Student: The target is the acyl-coenzyme A thioesterase THEM4 from Chloroflexota.

Target sequence: MVAVPRVTLNTDLNEGLCFGCGQNNPIGLKLVFTRDGDSVRTEYTPDKAYQGWPGLLHGGILGCLLDEAMSNVAYNTGNTCLTASIEIRLRQPVRVEETLVVTARVTRHRKKLIETEGKVCLKDGTVIAEATAKQFIAENQAGKPDRVRETRRHV

Starting binder: HRHRSVSLEELKEEISIILESFSPEAAERFLEMLDEVIEEFTLEEKLEILELLNEYDDLVEEGDYSDEEKEEIHAVIDSMNDIVARR

Computed backbone of the complex, before any changes:
């Protein structure tokens, strides 16, 4: 458990407008993750507004779910974690309004480099999509002009 | 005509030289140059540099260096990591 708070960063960081986990984003997914060690988990039921072909969840939303989960598990304190690459494999279509279980875990952590993997499953364990990512920890947002990032236009 | 002070491959080669023929003075000058040019590199290029630095952490630990030399070299590697990853 390491909570190194950055001054004013939490409340003004992106103003809760992250598409994935931002609670103030009116079109966002509003994900809330539960952490267990090196893993995170959330449940998400896609709204009809996120369909691609009629009734089917847009594959881009699966990508967003995976990216958000892997970013969340890579970093659970106030530091910026930038994704340098992400690879997504879409295994099966899934309908909107079906509840999904999204998980991610750290597979390797070496200095500033983090590797992660993520999955989207149905509650019965059926795998819908998978991803891996390579990310690095970036720390120097202090004093930068208004760039939208976890450091909040960095107060 | 080019738009970048140093290519990725040139930078990686310089990192290898600094870490294999370690000199504190040369390393300090390299860190200053790295600090000046790192913003010219993409996220993917920075990833390649960070992976190289991790390889050198292992090589230095396995290498035939005194404990004092290892400490110094690892400190420079840590400084390089900090510079590369800060953005």
């Amino acid at each position: 458990m390491v909570a190194v708070p950055r001054v004013t960063l939490n409340t003004d960081l992106n103003e809760g407008l992250c598409f994935g986990c931002g609670q103030n984003n009116p079109i966002g997914l509003k994900l809330v993750f539960t952490r267990d060690g090196d893993s995170v988990r959330t449940e998400y039921t896609p709204d009809k507004a996120y369909q691609g072909w009629p009734g089917l969840l847009h594959g881009g939303i699966l990508g967003c779910l995976l990216d958000e989960a892997m970013s969340n598990v890579a970093y659970n304190t106030g530091n910026t974690c930038l994704t340098a690459s992400i690879e997504i494999r879409l295994r099966q279509p899934v309908r909107v309004e079906e509840t999904l279980v999204v998980t991610a875990r750290v597979t390797r952590h070496r200095k500033k480099l983090i590797e992660t993997e993520g999955k989207v499953c149905l509650k019965d364990g059926t795998v819908i999509a998978e991803a891996t990512a390579k990310q690095f920890i970036a720390e120097n947002q202090a004093g930068k002009p208004d760039r939208v990032r976890e450091t909040r236009r960095h107060v | 005509h080019r738009h970048r002070s140093v290519s990725l491959e040139e930078l990686k080669e310089e990192i290898s030289i600094i870490l294999e023929s370690f000199s504190p003075e040369a390393a300090e000058r390299f860190l200053e140059m790295l600090d000046e040019v790192i913003e010219e590199f993409t996220l993917e290029e920075k990833l390649e540099i960070l992976e190289l630095l991790n390889e050198y952490d292992d090589l230095v630990e396995e290498g035939d260096y005194s404990d004092e030399e290892k400490e110094e070299i690892h400190a420079v590697i840590d400084s390089m990591n900090d510079i590369v990853a800060r953005r």

Every structure and binding effect here is predicted by computer, not measured.

What does N81Y+R87M do to the binder?

Tutor: Asn81, in helix 4, rests against the target's Lys112, while Arg87, at the binder's tail, only grazes target Leu82, Ala138 and Asn140. The modelled interface deteriorates. This candidate has no reliable placement on the target, so neither mutation can be singled out, and the starting design remains the parent.

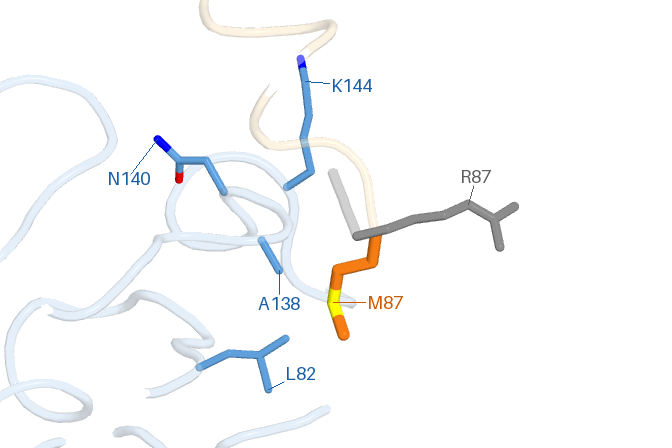
R87M near target Leu82, Ala138 and Asn140, with the old side chain in gray, the new one in orange and target residues in blue. The close-ups each come from a single predicted structure, whose polar contacts are dashed; the description keeps to bonds found in a majority of the models.

Student: What about L50I+D57Q, both in helix 3?

Tutor: Leu50 lies against the target's Leu113 and Phe136, and Asp57 forms a salt bridge with its Lys111. With this pair the modelled interface deteriorates, and the binding position is uncertain. Glutamine lacks the charge for that bridge, and isoleucine branches close to the backbone and may fit differently. Either could be responsible.

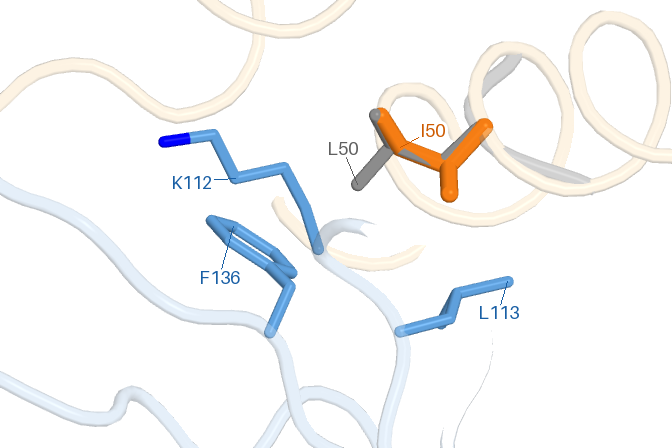
L50I beside target Lys112, Leu113 and Phe136.

Student: And E40W+R87V?

Tutor: Glu40, in helix 2, has no lasting contact with the target, and Arg87 has only its glancing ones. The modelled interface improves, making this candidate the parent. Trp40 lies against target Ala3 and Val4. Val87 nestles against target Leu9 and Leu82, and its backbone hydrogen-bonds with Glu139 and Gln141 there. Binder Glu39 also gains a salt bridge to target Arg6. A compact nonpolar residue plausibly suits those leucines better than arginine, though the two mutations share the result.

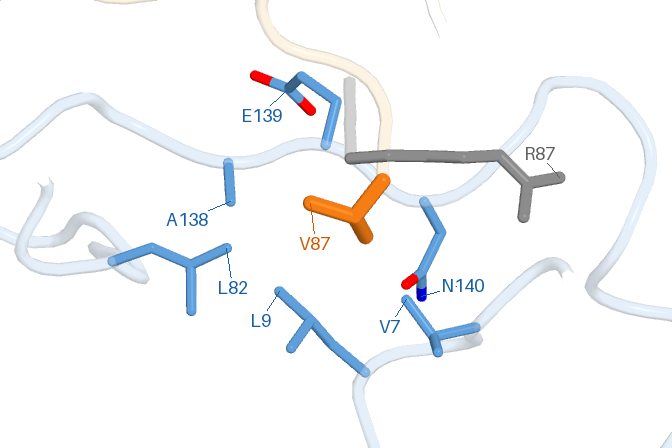
R87V among target Val7, Leu9, Leu82 and Glu139.

Student: How does N54Y fare by itself?

Tutor: Asn54, in helix 3, sits against the target's Arg110 and hydrogen-bonds to it through the binder backbone. Here the modelled interface deteriorates. Tyrosine keeps those contacts, reaches target Lys111 and Leu113, and hydrogen-bonds to the Lys112 backbone. However, binder Leu50 loses target Leu113, and binder Asn81 loses Lys112. The ring seems to make its contacts at its neighbours' expense.

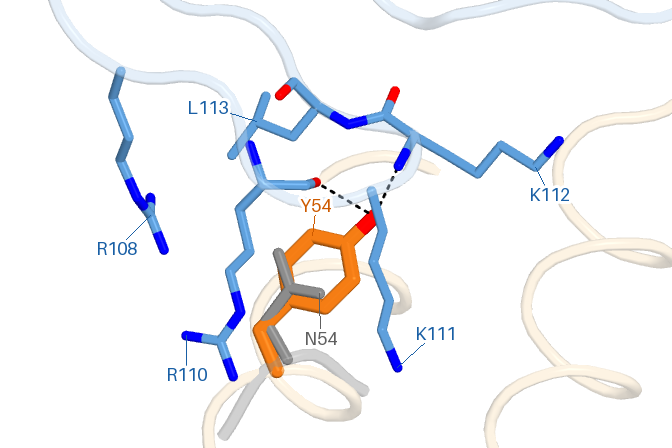
N54Y alongside target Arg110, Lys111, Lys112 and Leu113.

Student: What happens with L47M+D78T?

Tutor: Leu47, in helix 3, touches target Ala84, Leu113 and Lys134. Asp78, in helix 4, makes a salt bridge to target Lys111. The modelled interface deteriorates. Methionine extends to the target's Gln135 and Phe136 too, but threonine only brushes Lys111, and binder Asn54 loses its hydrogen bond to target Arg110. The missing charge pair is a plausible cost, although the longer residue at 47 may also contribute.

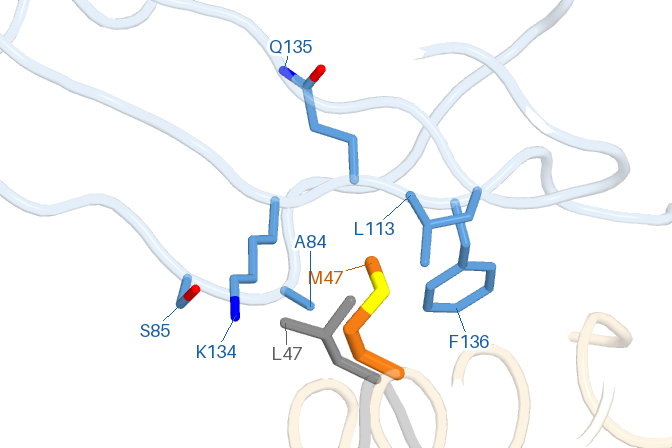
L47M near target Ala84, Leu113, Lys134 and Phe136.

Student: What do the predictions say of E39K+N81F?

Tutor: In the parent, Glu39 of helix 2 pairs with the target's Arg6, and Asn81 leans on its Lys112. The modelled interface deteriorates sharply, leaving no trustworthy arrangement of the chains. Lysine could repel Arg6, and phenylalanine could crowd Lys112. Both candidates with a ring at 81 lose ground, but each carries a second mutation.

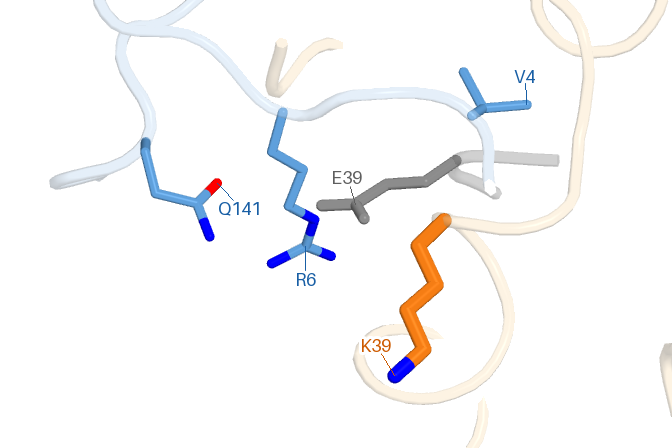
E39K near target Val4, Arg6 and Gln141.

Student: And L50N+R86K?

Tutor: Leu50 now contacts target Lys112, Leu113 and Phe136, while Arg86, in the binder's tail, skims the target loop from Glu139 to Ala142. There is a large deterioration in the modelled interface, and the binder cannot be placed with confidence. Since lysine preserves the charge at 86, the likelier culprit is polar asparagine in a greasy patch, though that is not isolated.

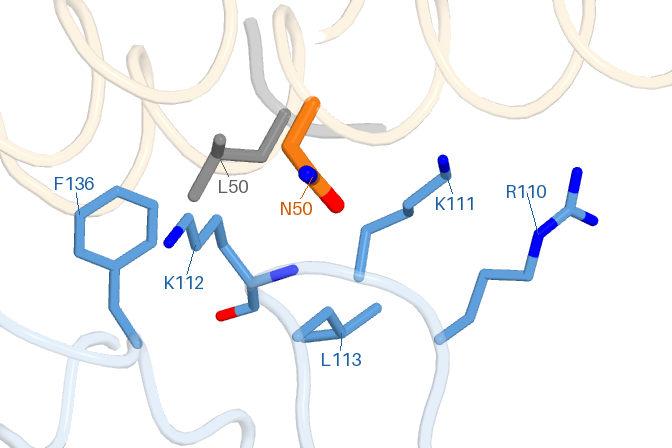
L50N facing target Lys112, Leu113 and Phe136.

Student: Where does E51T+V87E lead?

Tutor: Glu51, in helix 3, touches target Leu113 and forms a salt bridge with Lys134. Val87 holds the tail against target Leu9 and Leu82, with backbone bonds to the Glu139 loop. The modelled interface deteriorates greatly, and no dependable complex emerges. Threonine cannot keep the salt bridge, and glutamate would bring charge to a nonpolar spot, so both may hurt.

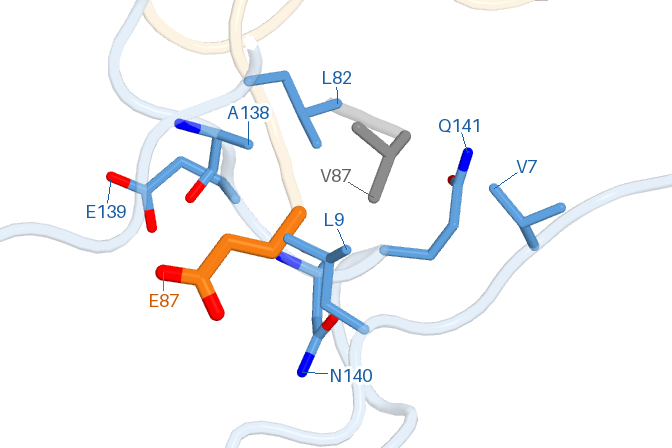
V87E near target Val7, Leu9, Leu82 and Glu139.

Student: What about E39H+L47A?

Tutor: Glu39 has its salt bridge to target Arg6, and Leu47 lies on target Ala84, Leu113 and Lys134. The modelled interface improves, and both mutations pass into the parent. His39 has no persistent partner, Ala47 only just reaches target Ala84 and Leu113, and binder Trp40 loses target Ala3. The contacts do not explain this gain. Perhaps less bulk at 47 lets the helix settle better, but the mutations are not tested separately.

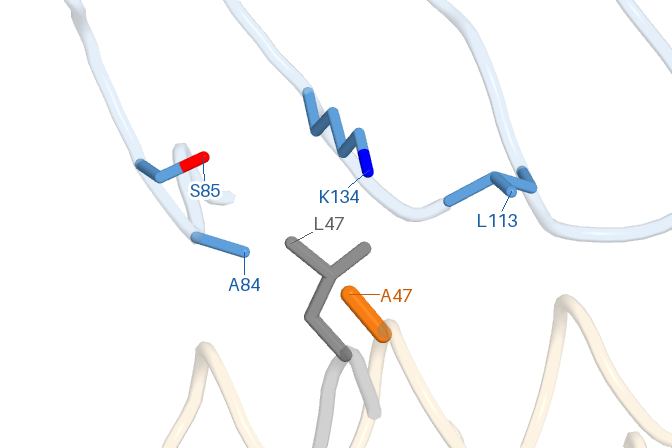
L47A opposite target Ala84, Leu113 and Lys134.

Student: How does L50F compare with that parent?

Tutor: Leu50 still touches the target's Lys112, Leu113 and Phe136. With phenylalanine the modelled interface improves, so this candidate becomes the parent. The ring rests on Lys112 and Phe136, giving up Leu113, and binder Val87 gains target Val7. A broad, flat side chain probably suits the neighbouring aromatic ring and the hydrocarbon stem of the lysine. This time the credit belongs to a single mutation.

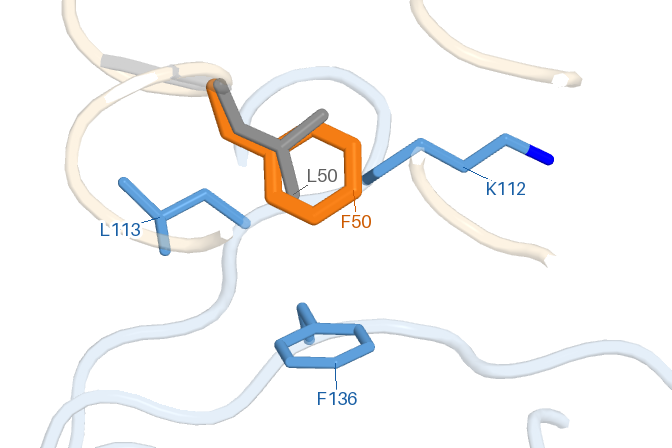
L50F beside target Lys112, Leu113 and Phe136.

Student: What if W40E restores the original glutamate?

Tutor: By now Trp40 has no consistent contact with the target. The modelled interface is essentially unchanged, and the parent keeps its tryptophan. Glutamate merely grazes target Val4. Position 40 therefore seems to matter little in this parent, which suggests, without proving it, that Val87 supplied the earlier gain.

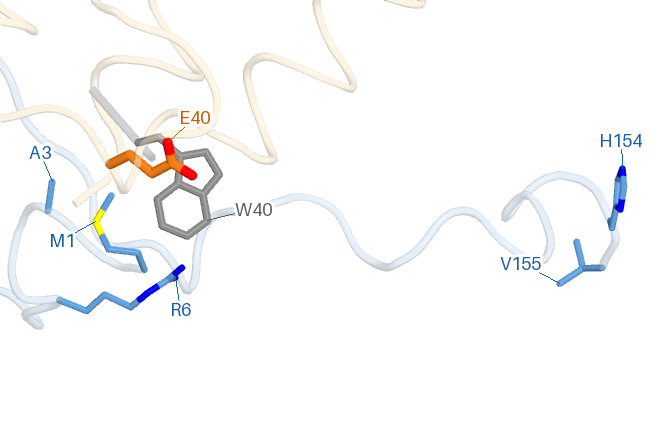
W40E near target Met1, Ala3 and Arg6.

Student: And N54Y+V87W?

Tutor: In this parent, Asn54 lies against target Arg110 and hydrogen-bonds with it through both side chain and backbone. Val87 touches target Val7 and Leu9 and bonds backbone to backbone with Glu139. The modelled interface deteriorates severely. The binder shifts, and Tyr54 touches Arg110 without the hydrogen bonds. Trp87 keeps the Glu139 bond but trades Val7 and Leu9 for target Leu82, Ala138 and Asn140. Binder Glu51 also ends up near the like-charged target Glu115. Both rings may be too large for their sites.

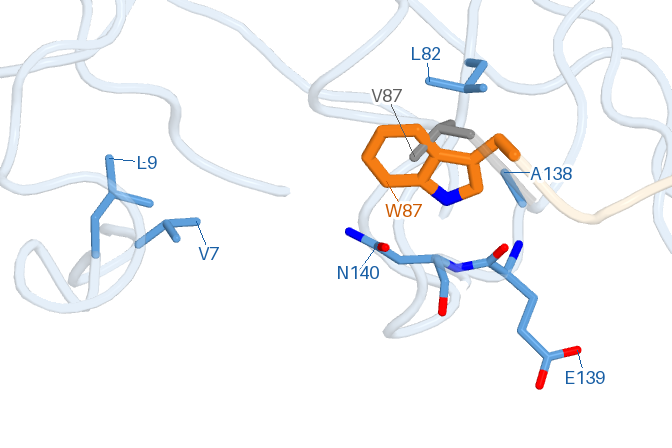
V87W among target Val7, Leu9, Leu82, Ala138 and Glu139.

Student: What comes of E36D+K46N?

Tutor: Glu36, in helix 2, has no regular target partner, whereas Lys46, in helix 3, lies on target Phe136. For this pair the modelled interface deteriorates. Asp36 stays out of contact and Asn46 still touches Phe136, but the binder moves and its Val87 loses target Val7. Lysine's long stem may cover the ring better than asparagine can, though an indirect effect from position 36 remains possible.

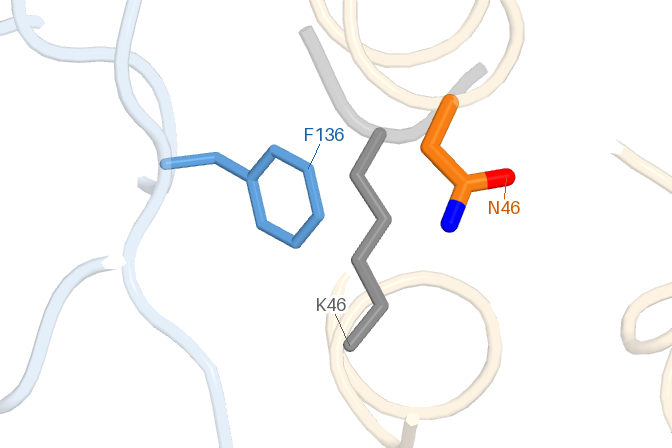
K46N next to target Phe136.

Student: What does A85L do?

Tutor: Ala85, in helix 4, sits against target Lys112 and shares a backbone hydrogen bond with target Glu139. This one mutation makes the modelled interface deteriorate sharply, and the binder's position becomes unreliable. With no firm structure to inspect, the reason is a guess: the backbones come close here and may leave little room beyond a methyl group.

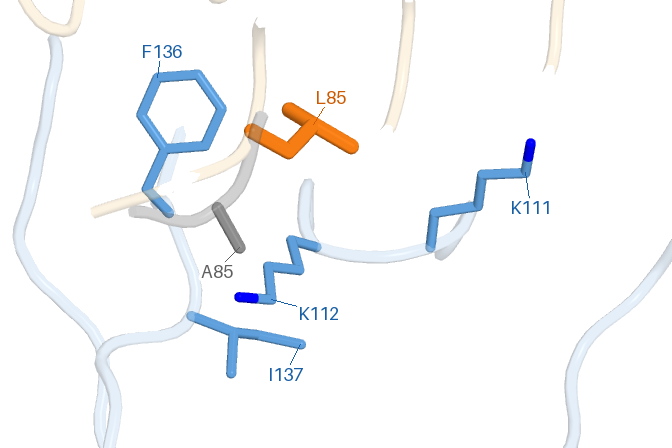
A85L near target Lys111, Lys112, Phe136 and Ile137.

Student: And E36Y+V87H?

Tutor: Glu36 is clear of the target, while Val87 has its contacts with target Val7, Leu9 and Glu139. The modelled interface deteriorates by a wide margin. Tyr36 finds no steady partner either. His87 touches only target Leu82, without valine's nonpolar contacts or its backbone bond. That points to a loosened tail as the likelier cause, although the mutations come together.

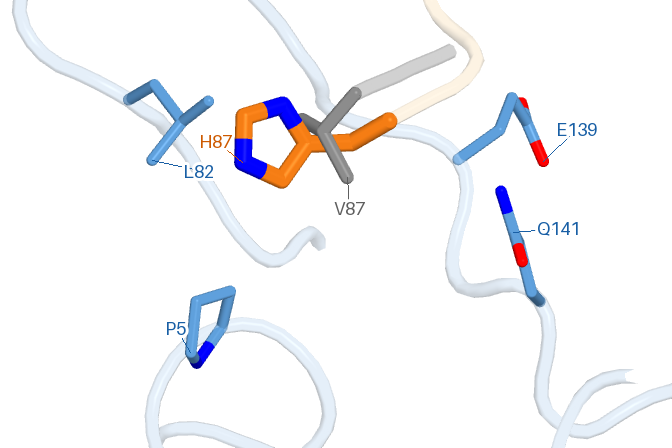
V87H near target Pro5, Leu82 and Glu139.

Student: How about E36A+N54H?

Tutor: Again Glu36 holds nothing, and Asn54 is hydrogen-bonded to target Arg110. A large deterioration of the modelled interface follows. Ala36 remains out of contact, while His54 keeps the bonds and adds target Lys111 and Leu113. Binder Glu51 gains a salt bridge to target Arg108 but also approaches the negative Glu115. The contacts alone do not explain so large a drop. Crowding at 54 would fit the tyrosine results, but every candidate mutated at 36 also loses ground.

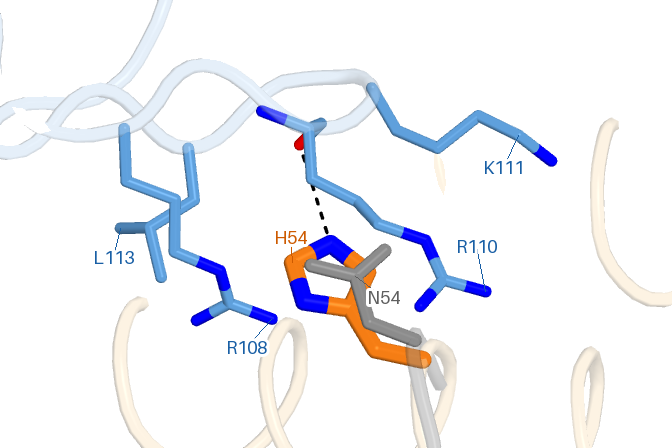
N54H alongside target Arg108, Arg110, Lys111 and Leu113.

Student: What does A85R give?

Tutor: Ala85 has its close contact with target Lys112 and its backbone bond to Glu139. The modelled interface deteriorates greatly. Arginine keeps that bond, spreads over target Ile137 and Ala138, and forms a salt bridge with Asp146. Yet it brings positive charge near Lys112, and binder Val87 swaps its backbone bond with target Glu139 for one with Val7. Repulsion may contribute, but neutral leucine fares badly too, so size is the likelier shared problem.

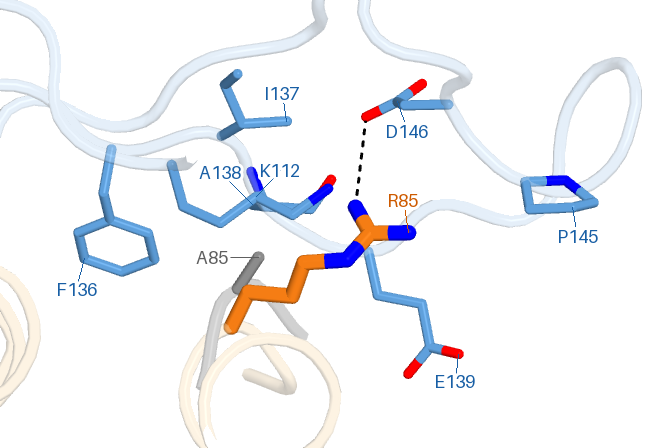
A85R among target Lys112, Ile137, Ala138, Glu139 and Asp146.

Student: And L43F?

Tutor: Leu43, in helix 3, rests on target Ala84 and Phe136. With the ring in its place, the modelled interface deteriorates. Phe43 keeps both contacts and adds target Leu82, and binder Val87 gains target Phe136. Nothing obvious is lost, so the cause is unclear. Leucine may simply fit this strand surface better.

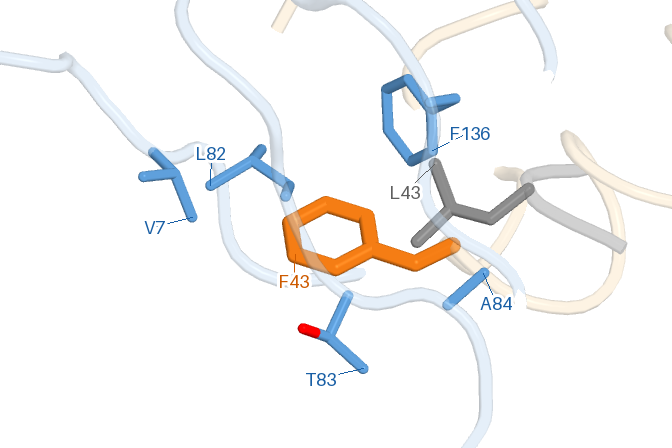
L43F facing target Leu82, Ala84 and Phe136.

Student: Which design comes out best overall?

Tutor: The parent carrying E39H+E40W+L47A+L50F+R87V. Its modelled interface is greatly improved over the start and is predicted with confidence.

Final binder: HRHRSVSLEELKEEISIILESFSPEAAERFLEMLDEVIHWFTLEEKAEIFELLNEYDDLVEEGDYSDEEKEEIHAVIDSMNDIVARV

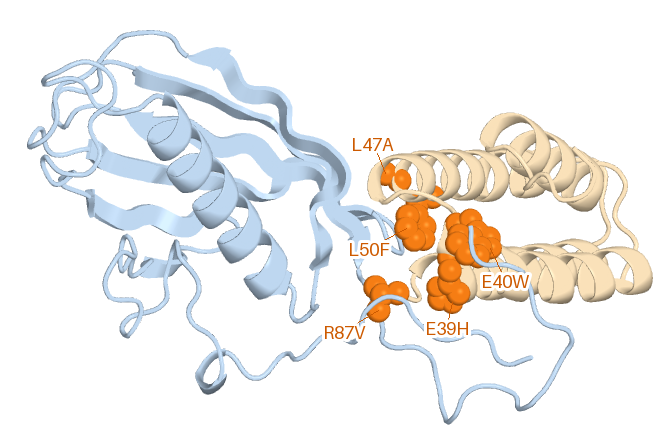
The final complex, with the target in pale blue, the binder in pale orange and side chains that differ from the start as orange spheres.

Student: So what does this target want from a binder?

Tutor: The predictions favor a fitted nonpolar patch around the target's Phe136, formed by the binder's Leu43, the stem of Lys46 and an aromatic Phe50. Alanine is accommodated at 47, and position 40 appears to matter little.

Beside that patch, they favor acidic residues facing the target's positive charges: binder Glu51 with Lys134, Asp58 with Arg110, Asp57 and Asp78 with Lys111, and Asp82 with Lys112. These bridges are not tested singly, and the one to target Arg6 can be given up. Compact, polar asparagines are preferred at binder positions 54 and 81, against target Arg110 and Lys112.

At the tail, the predictions favor tiny Ala85 and small, nonpolar Val87. Both bond to the backbone of target Glu139, and the valine also meets target Val7 and Leu9.

The clearest things to avoid are bulk at 85 and rings at 43 or 54. Evidence from paired mutations also argues against a polar residue at 50, a ring at 81, and large or charged residues at 87. Extra contacts alone are a poor guide, since several larger side chains touch more of the target while the modelled interface deteriorates.